A phenylalanine on a loop lies among the helices that form most of this binding site, with hydrophobic and charged side chains around it. The target is a PIN domain-containing protein from Candidatus Lokiarchaeota, and the binder is a nanobody.

Target sequence: MIKIDASSFIYSIKMDWIKVLKELYEDLIITSSVHQEVILNGKFKGKPDAFIGEKLIKKYDIKIHDVEKNSEVEMGLGEGETDTILNAIKLKCSCLIDDKKAIRIAESFDLQVFSVPISLLDAFKHQKINDGKFEKFFQKWIIAAHPSYEDIFLIKKSKELMSE

Starting nanobody sequence: QVQLAESGGGLVQPGGSLRLSCSASGGLFNANFLGWYRQAPGKQRELVASISVSVDEVTNYADSVKGRFTISRDNVEKRVYLEMNNLKPEDTAVYYCNAIRPFSEYWGQGTQVTVSS

Residues are numbered sequentially along each chain, not by an antibody convention. All structures and binding outcomes here come from computational prediction rather than measurement.

In the starting design, CDR1 meets the target loop around Q112 and the helix bearing I118 and D122. CDR2 lies against K125 and H126, while CDR3 reaches from the target's I103 and E107 across to L154 and K157. Each variant is compared with the working design, the highest-ranking sequence up to that point. Substitutions always refer to the binder.

The first variant is F103I, in CDR3. The phenylalanine contacts a broad patch of the target: D98, K100, I103, S115, P117, W141 and D151. The variant ranks higher and becomes the working design. The isoleucine rests on the target's K100, I103 and R104, and the neighbouring binder residue P102 gains contact with target I118. A compact, branched side chain may let the loop settle better than the ring does, even though it touches less of the target.

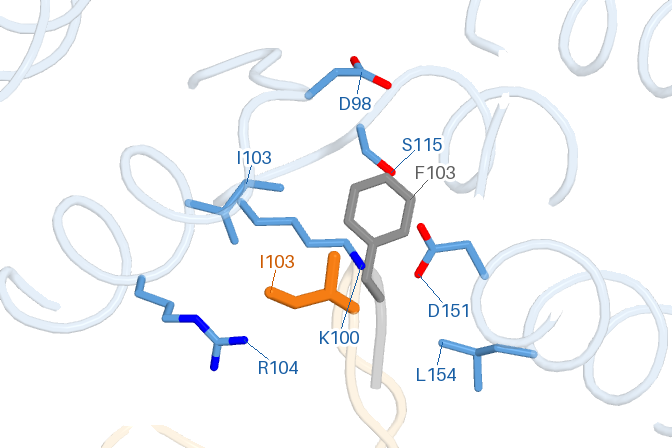
F103I, with the old side chain in gray, the new one in orange and target residues, including K100, I103 and R104, in blue. These views use one predicted model apiece and draw its polar contacts as dashes; some don't hold up in repeat predictions, and the text doesn't count them.

R101N changes a CDR3 arginine that lies against the target's E107 and forms a salt bridge with it. The result ranks lower and is set aside. Asparagine still hydrogen bonds to E107, but the charge pairing is gone, as are the contacts of binder F33 with target I118 and binder I103 with target K100. The cost in this setting may come from these small shifts as much as from the lost charge.

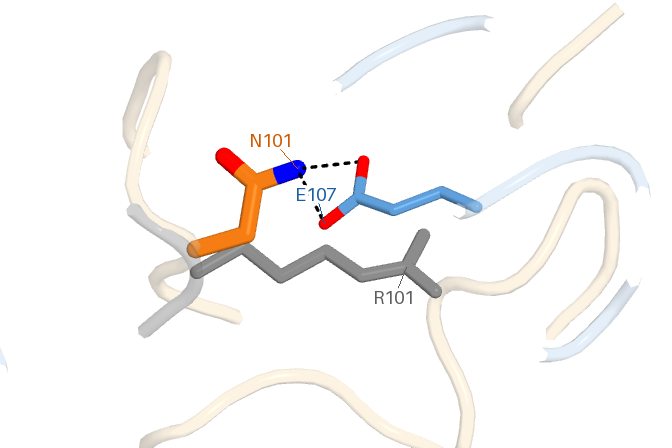
R101N beside target E107.

The adjacent proline, which sits on the target's I103, V113, F114 and I118, is replaced in P102I. This variant ranks far worse, and no reliable bound structure emerges. Isoleucine is also hydrophobic, so greasiness alone seems insufficient. Proline restricts the backbone, and probably holds CDR3 in a shape that fits this patch.

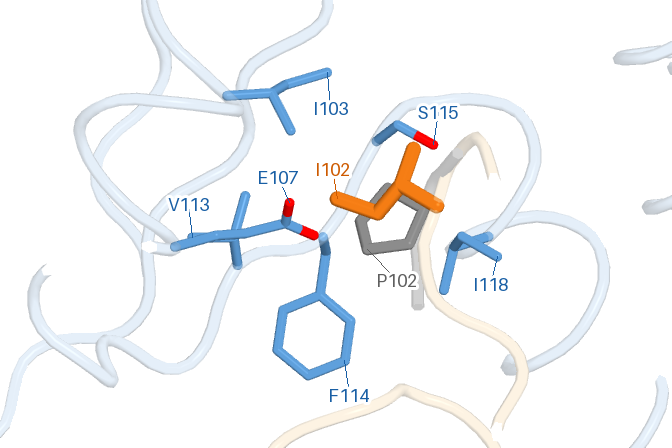
P102I with target I103, V113, F114 and I118.

In CDR1, N32D alters an asparagine that hydrogen bonds to the backbone of target V113 and leans on I118. Predicted binding is much weaker, and the nanobody cannot be placed with confidence. The two side chains are nearly the same shape, but aspartate lacks the amide group that can donate a hydrogen bond to a backbone carbonyl. It would also put a negative charge beside hydrophobic residues, and either effect could explain the drop.

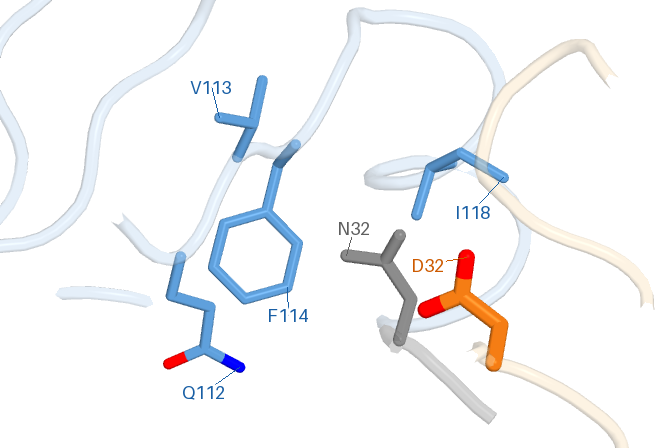
N32D with target Q112, V113, F114 and I118.

N30Y replaces another CDR1 asparagine, this one hydrogen bonded to the backbone of target D110. The variant ranks lower. Tyrosine lies against D110 and its backbone bonds to target Q112, but the hydrogen bond to D110 disappears. A short polar side chain appears to suit this polar loop better than a large ring.

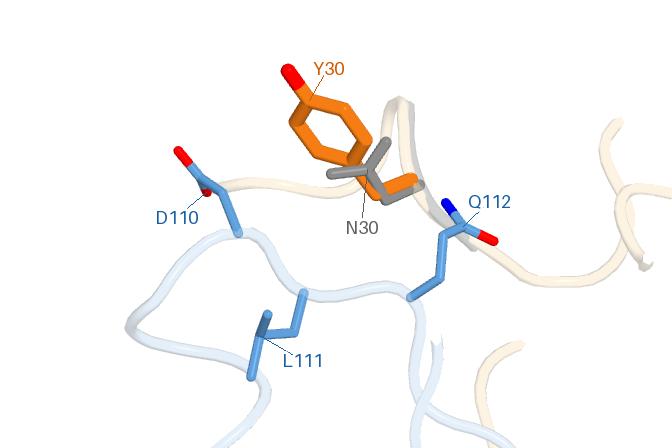
N30Y with target D110, L111 and Q112.

Back in CDR3, E105I removes a glutamate that forms a salt bridge with the target's K157. The variant is predicted to bind more tightly, and the substitution is carried forward. Isoleucine nestles against target L154, K157 and L161. The binder's I100 and framework W107 also reach L161, and framework Y37 hydrogen bonds to its backbone. Covering this leucine-bearing helix is probably worth more than an exposed ion pair, and the hydrocarbon stem of lysine can serve as part of a hydrophobic surface.

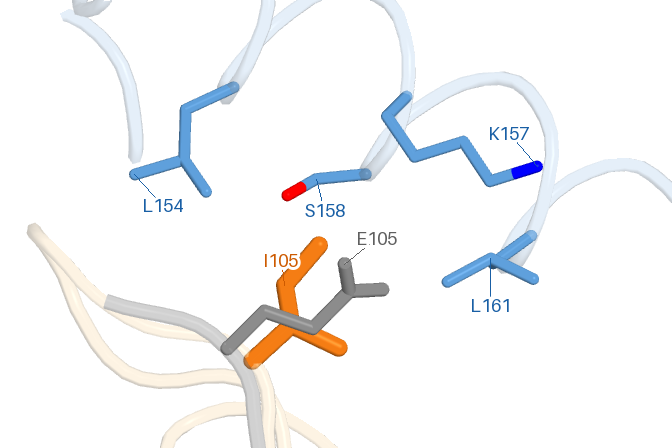
E105I with target L154, K157, S158 and L161.

A31H enlarges a CDR1 alanine that only grazes target Q112. It ranks worse than the working design. The backbone at position 31 now hydrogen bonds to Q112, while the binder's N30 loses its own backbone bond to that residue. The larger side chain may nudge the loop, exchanging one bond for another with no clear contribution from the ring.

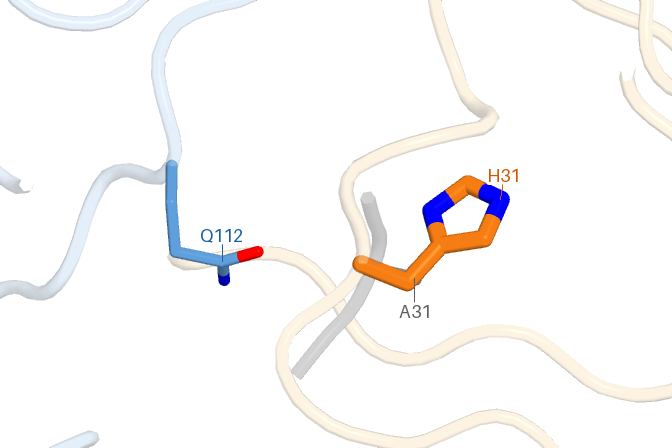
A31H beside target Q112.

G27S adds a side chain to a CDR1 glycine that has only faint contact with target D110. The ranking is essentially unchanged, so glycine stays. Serine hydrogen bonds to the backbone of target E107 and touches D110. At the edge of the interface, such a bond may do little more than replace one with water.

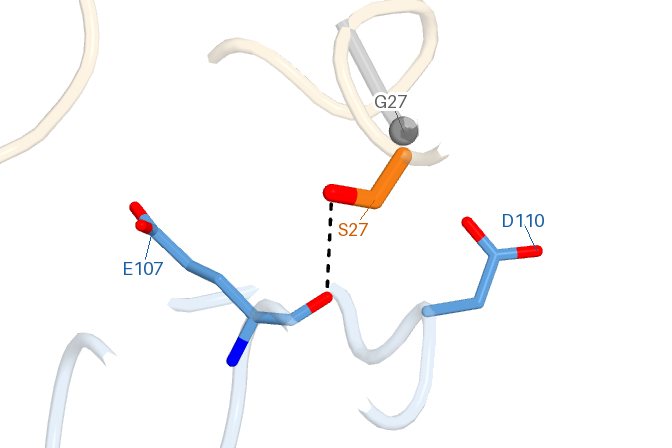
G27S with target E107 and D110.

In CDR2, S54G removes a serine side chain from a position that contacts target F114 and hydrogen bonds to D122 and H126. The variant ranks about level with the working design and is not adopted. Glycine hardly reaches any of these residues, although the binder's V55 gains contact with target L24. Either the serine's bonds contribute little or the new contact offsets their loss.

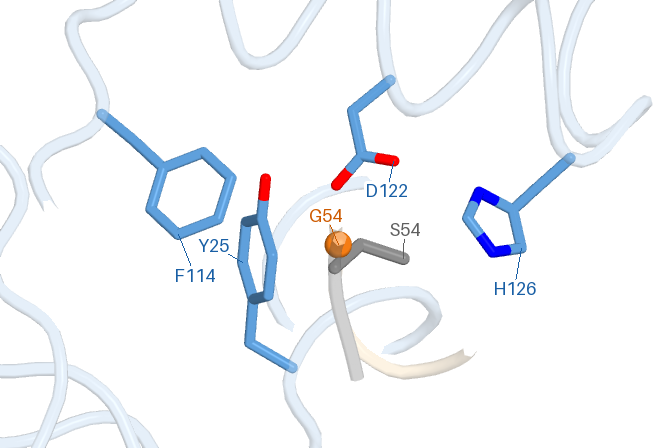
S54G with target F114, D122 and H126.

S52A changes a nearby serine that, in the working design, just brushes target K125. This variant ranks better and becomes the working design. Alanine sits against K125, binder F33 regains a contact with target I118 that was lost with E105I, and the backbone of binder V53 bonds to target Q112. Some contacts elsewhere lapse, including binder I100 with target L161. The likely benefit is the removal of a hydroxyl without a good partner, leaving a methyl group against the lysine.

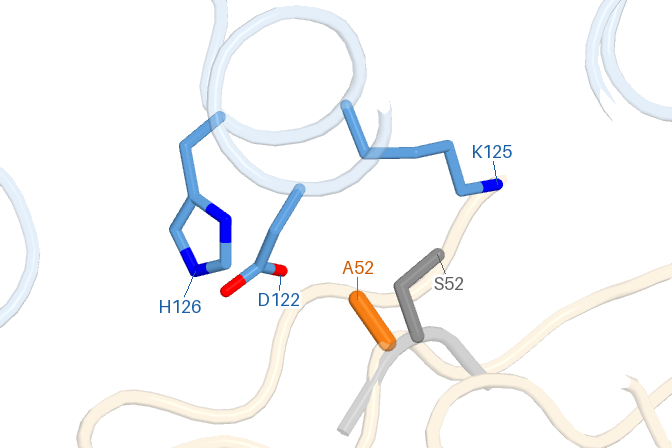
S52A with target D122, K125 and H126.

S104R puts a long, charged side chain at a CDR3 position where serine scarcely meets target L154. Predicted binding stays much the same, and serine is retained. Arginine makes no more contact than serine does, which suggests that this position faces mostly toward solvent.

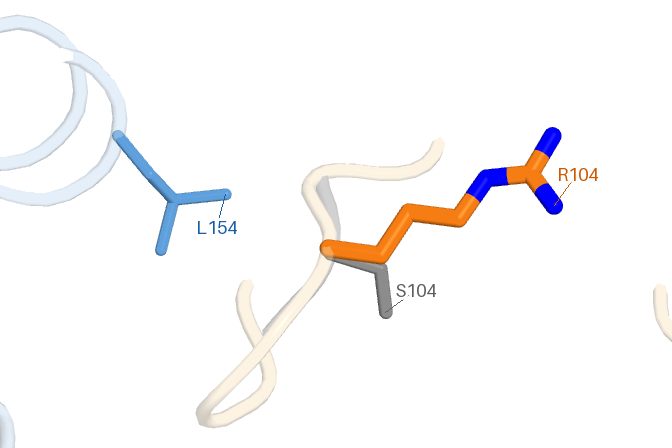
S104R near target L154.

I103P revisits the binder isoleucine that rests on the target's K100, I103 and R104. The variant ranks far lower and yields no dependable model of the complex. A second consecutive proline would restrict the backbone and remove its amide hydrogen, probably distorting CDR3. Isoleucine's advantage over phenylalanine therefore does not seem to be a simple matter of smaller size.

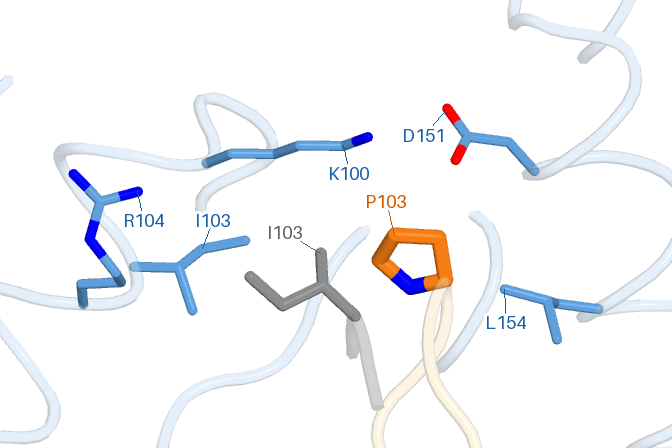
I103P with target K100, I103 and R104.

R101N is now made in a working design that also carries E105I and S52A, with the arginine still salt bridged to target E107. This time the rank barely moves, and arginine stays. Asparagine has only slight contact with target E107, I118 and L154. The contacts do not clearly explain the difference from before, although a better-supported interface may depend less on this position.

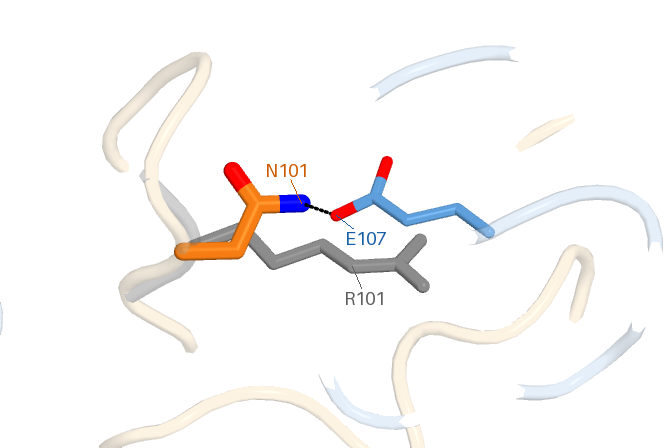
R101N in the updated working design, beside target E107.

G27R returns to the glycine lying at the margin of target D110. It ranks lower. Arginine hydrogen bonds to the backbone of target E107 and S108 and lies against S108, yet forms no salt bridge with D110. Since serine is tolerated here, the cost may lie in accommodating and immobilizing a long, charged side chain.

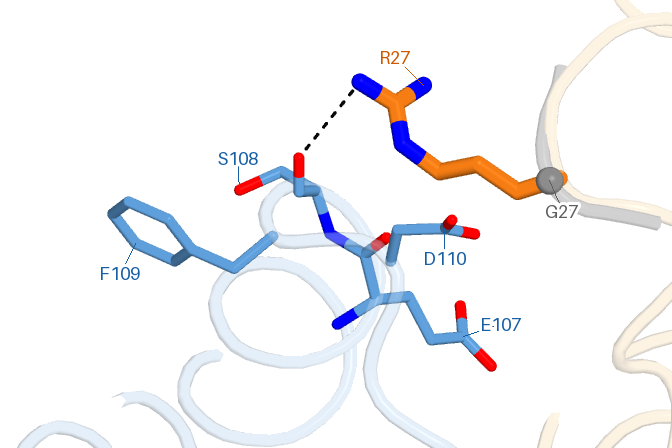
G27R with target E107, S108 and D110.

R101T replaces the arginine paired with target E107 by a short, branched residue. The variant ranks about the same and is not carried forward. Threonine only skims target E107, I118 and L154, while binder N30 loses its bond to the D110 backbone and binder P102 loses contact with V113. Together with the second R101N result, this suggests that the salt bridge is dispensable in this background.

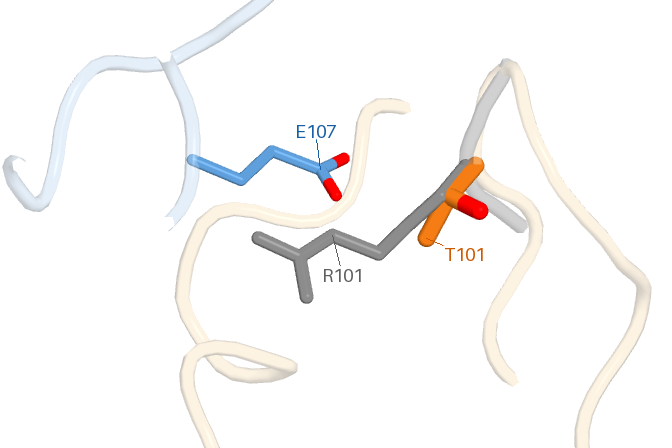
R101T beside target E107.

The best design overall combines F103I, E105I and S52A. It ranks far higher than the starting nanobody, and its interface is predicted with confidence.

Final sequence: QVQLAESGGGLVQPGGSLRLSCSASGGLFNANFLGWYRQAPGKQRELVASIAVSVDEVTNYADSVKGRFTISRDNVEKRVYLEMNNLKPEDTAVYYCNAIRPISIYWGQGTQVTVSS

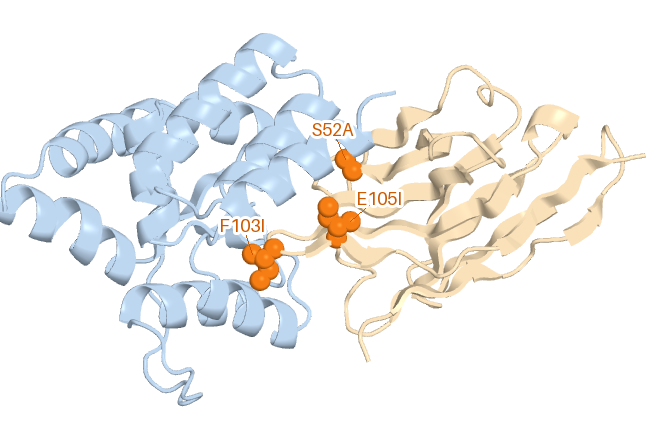
The final complex, with the target in pale blue, the binder in pale orange and the side chains that differ from the start as orange spheres.

For this target, the predictions favor well-fitted hydrophobic contact through CDR3. Binder position 102 wants proline over the target's I103, V113, F114 and I118. Position 103 prefers isoleucine against target K100, I103 and R104, and position 105 prefers isoleucine against L154, K157 and L161. In CDR2, alanine at 52 suits the side of target K125. Binder F33 also covers target I118, L121 and M162, although no variant tests its importance.

The favored polar contacts are those of asparagines at binder positions 32 and 30, which hydrogen bond to the target backbone at V113 and D110. Salt bridges appear less valuable: the one to K157 is better traded for hydrophobic contact, and the one to E107 can be lost with little change in the final background. Positions 54 and 104 tolerate the substitutions tried. The predictions argue most strongly against aspartate at 32, isoleucine in place of proline at 102 and proline at 103, and they also disfavor the bulky side chains tried at 27, 30 and 31.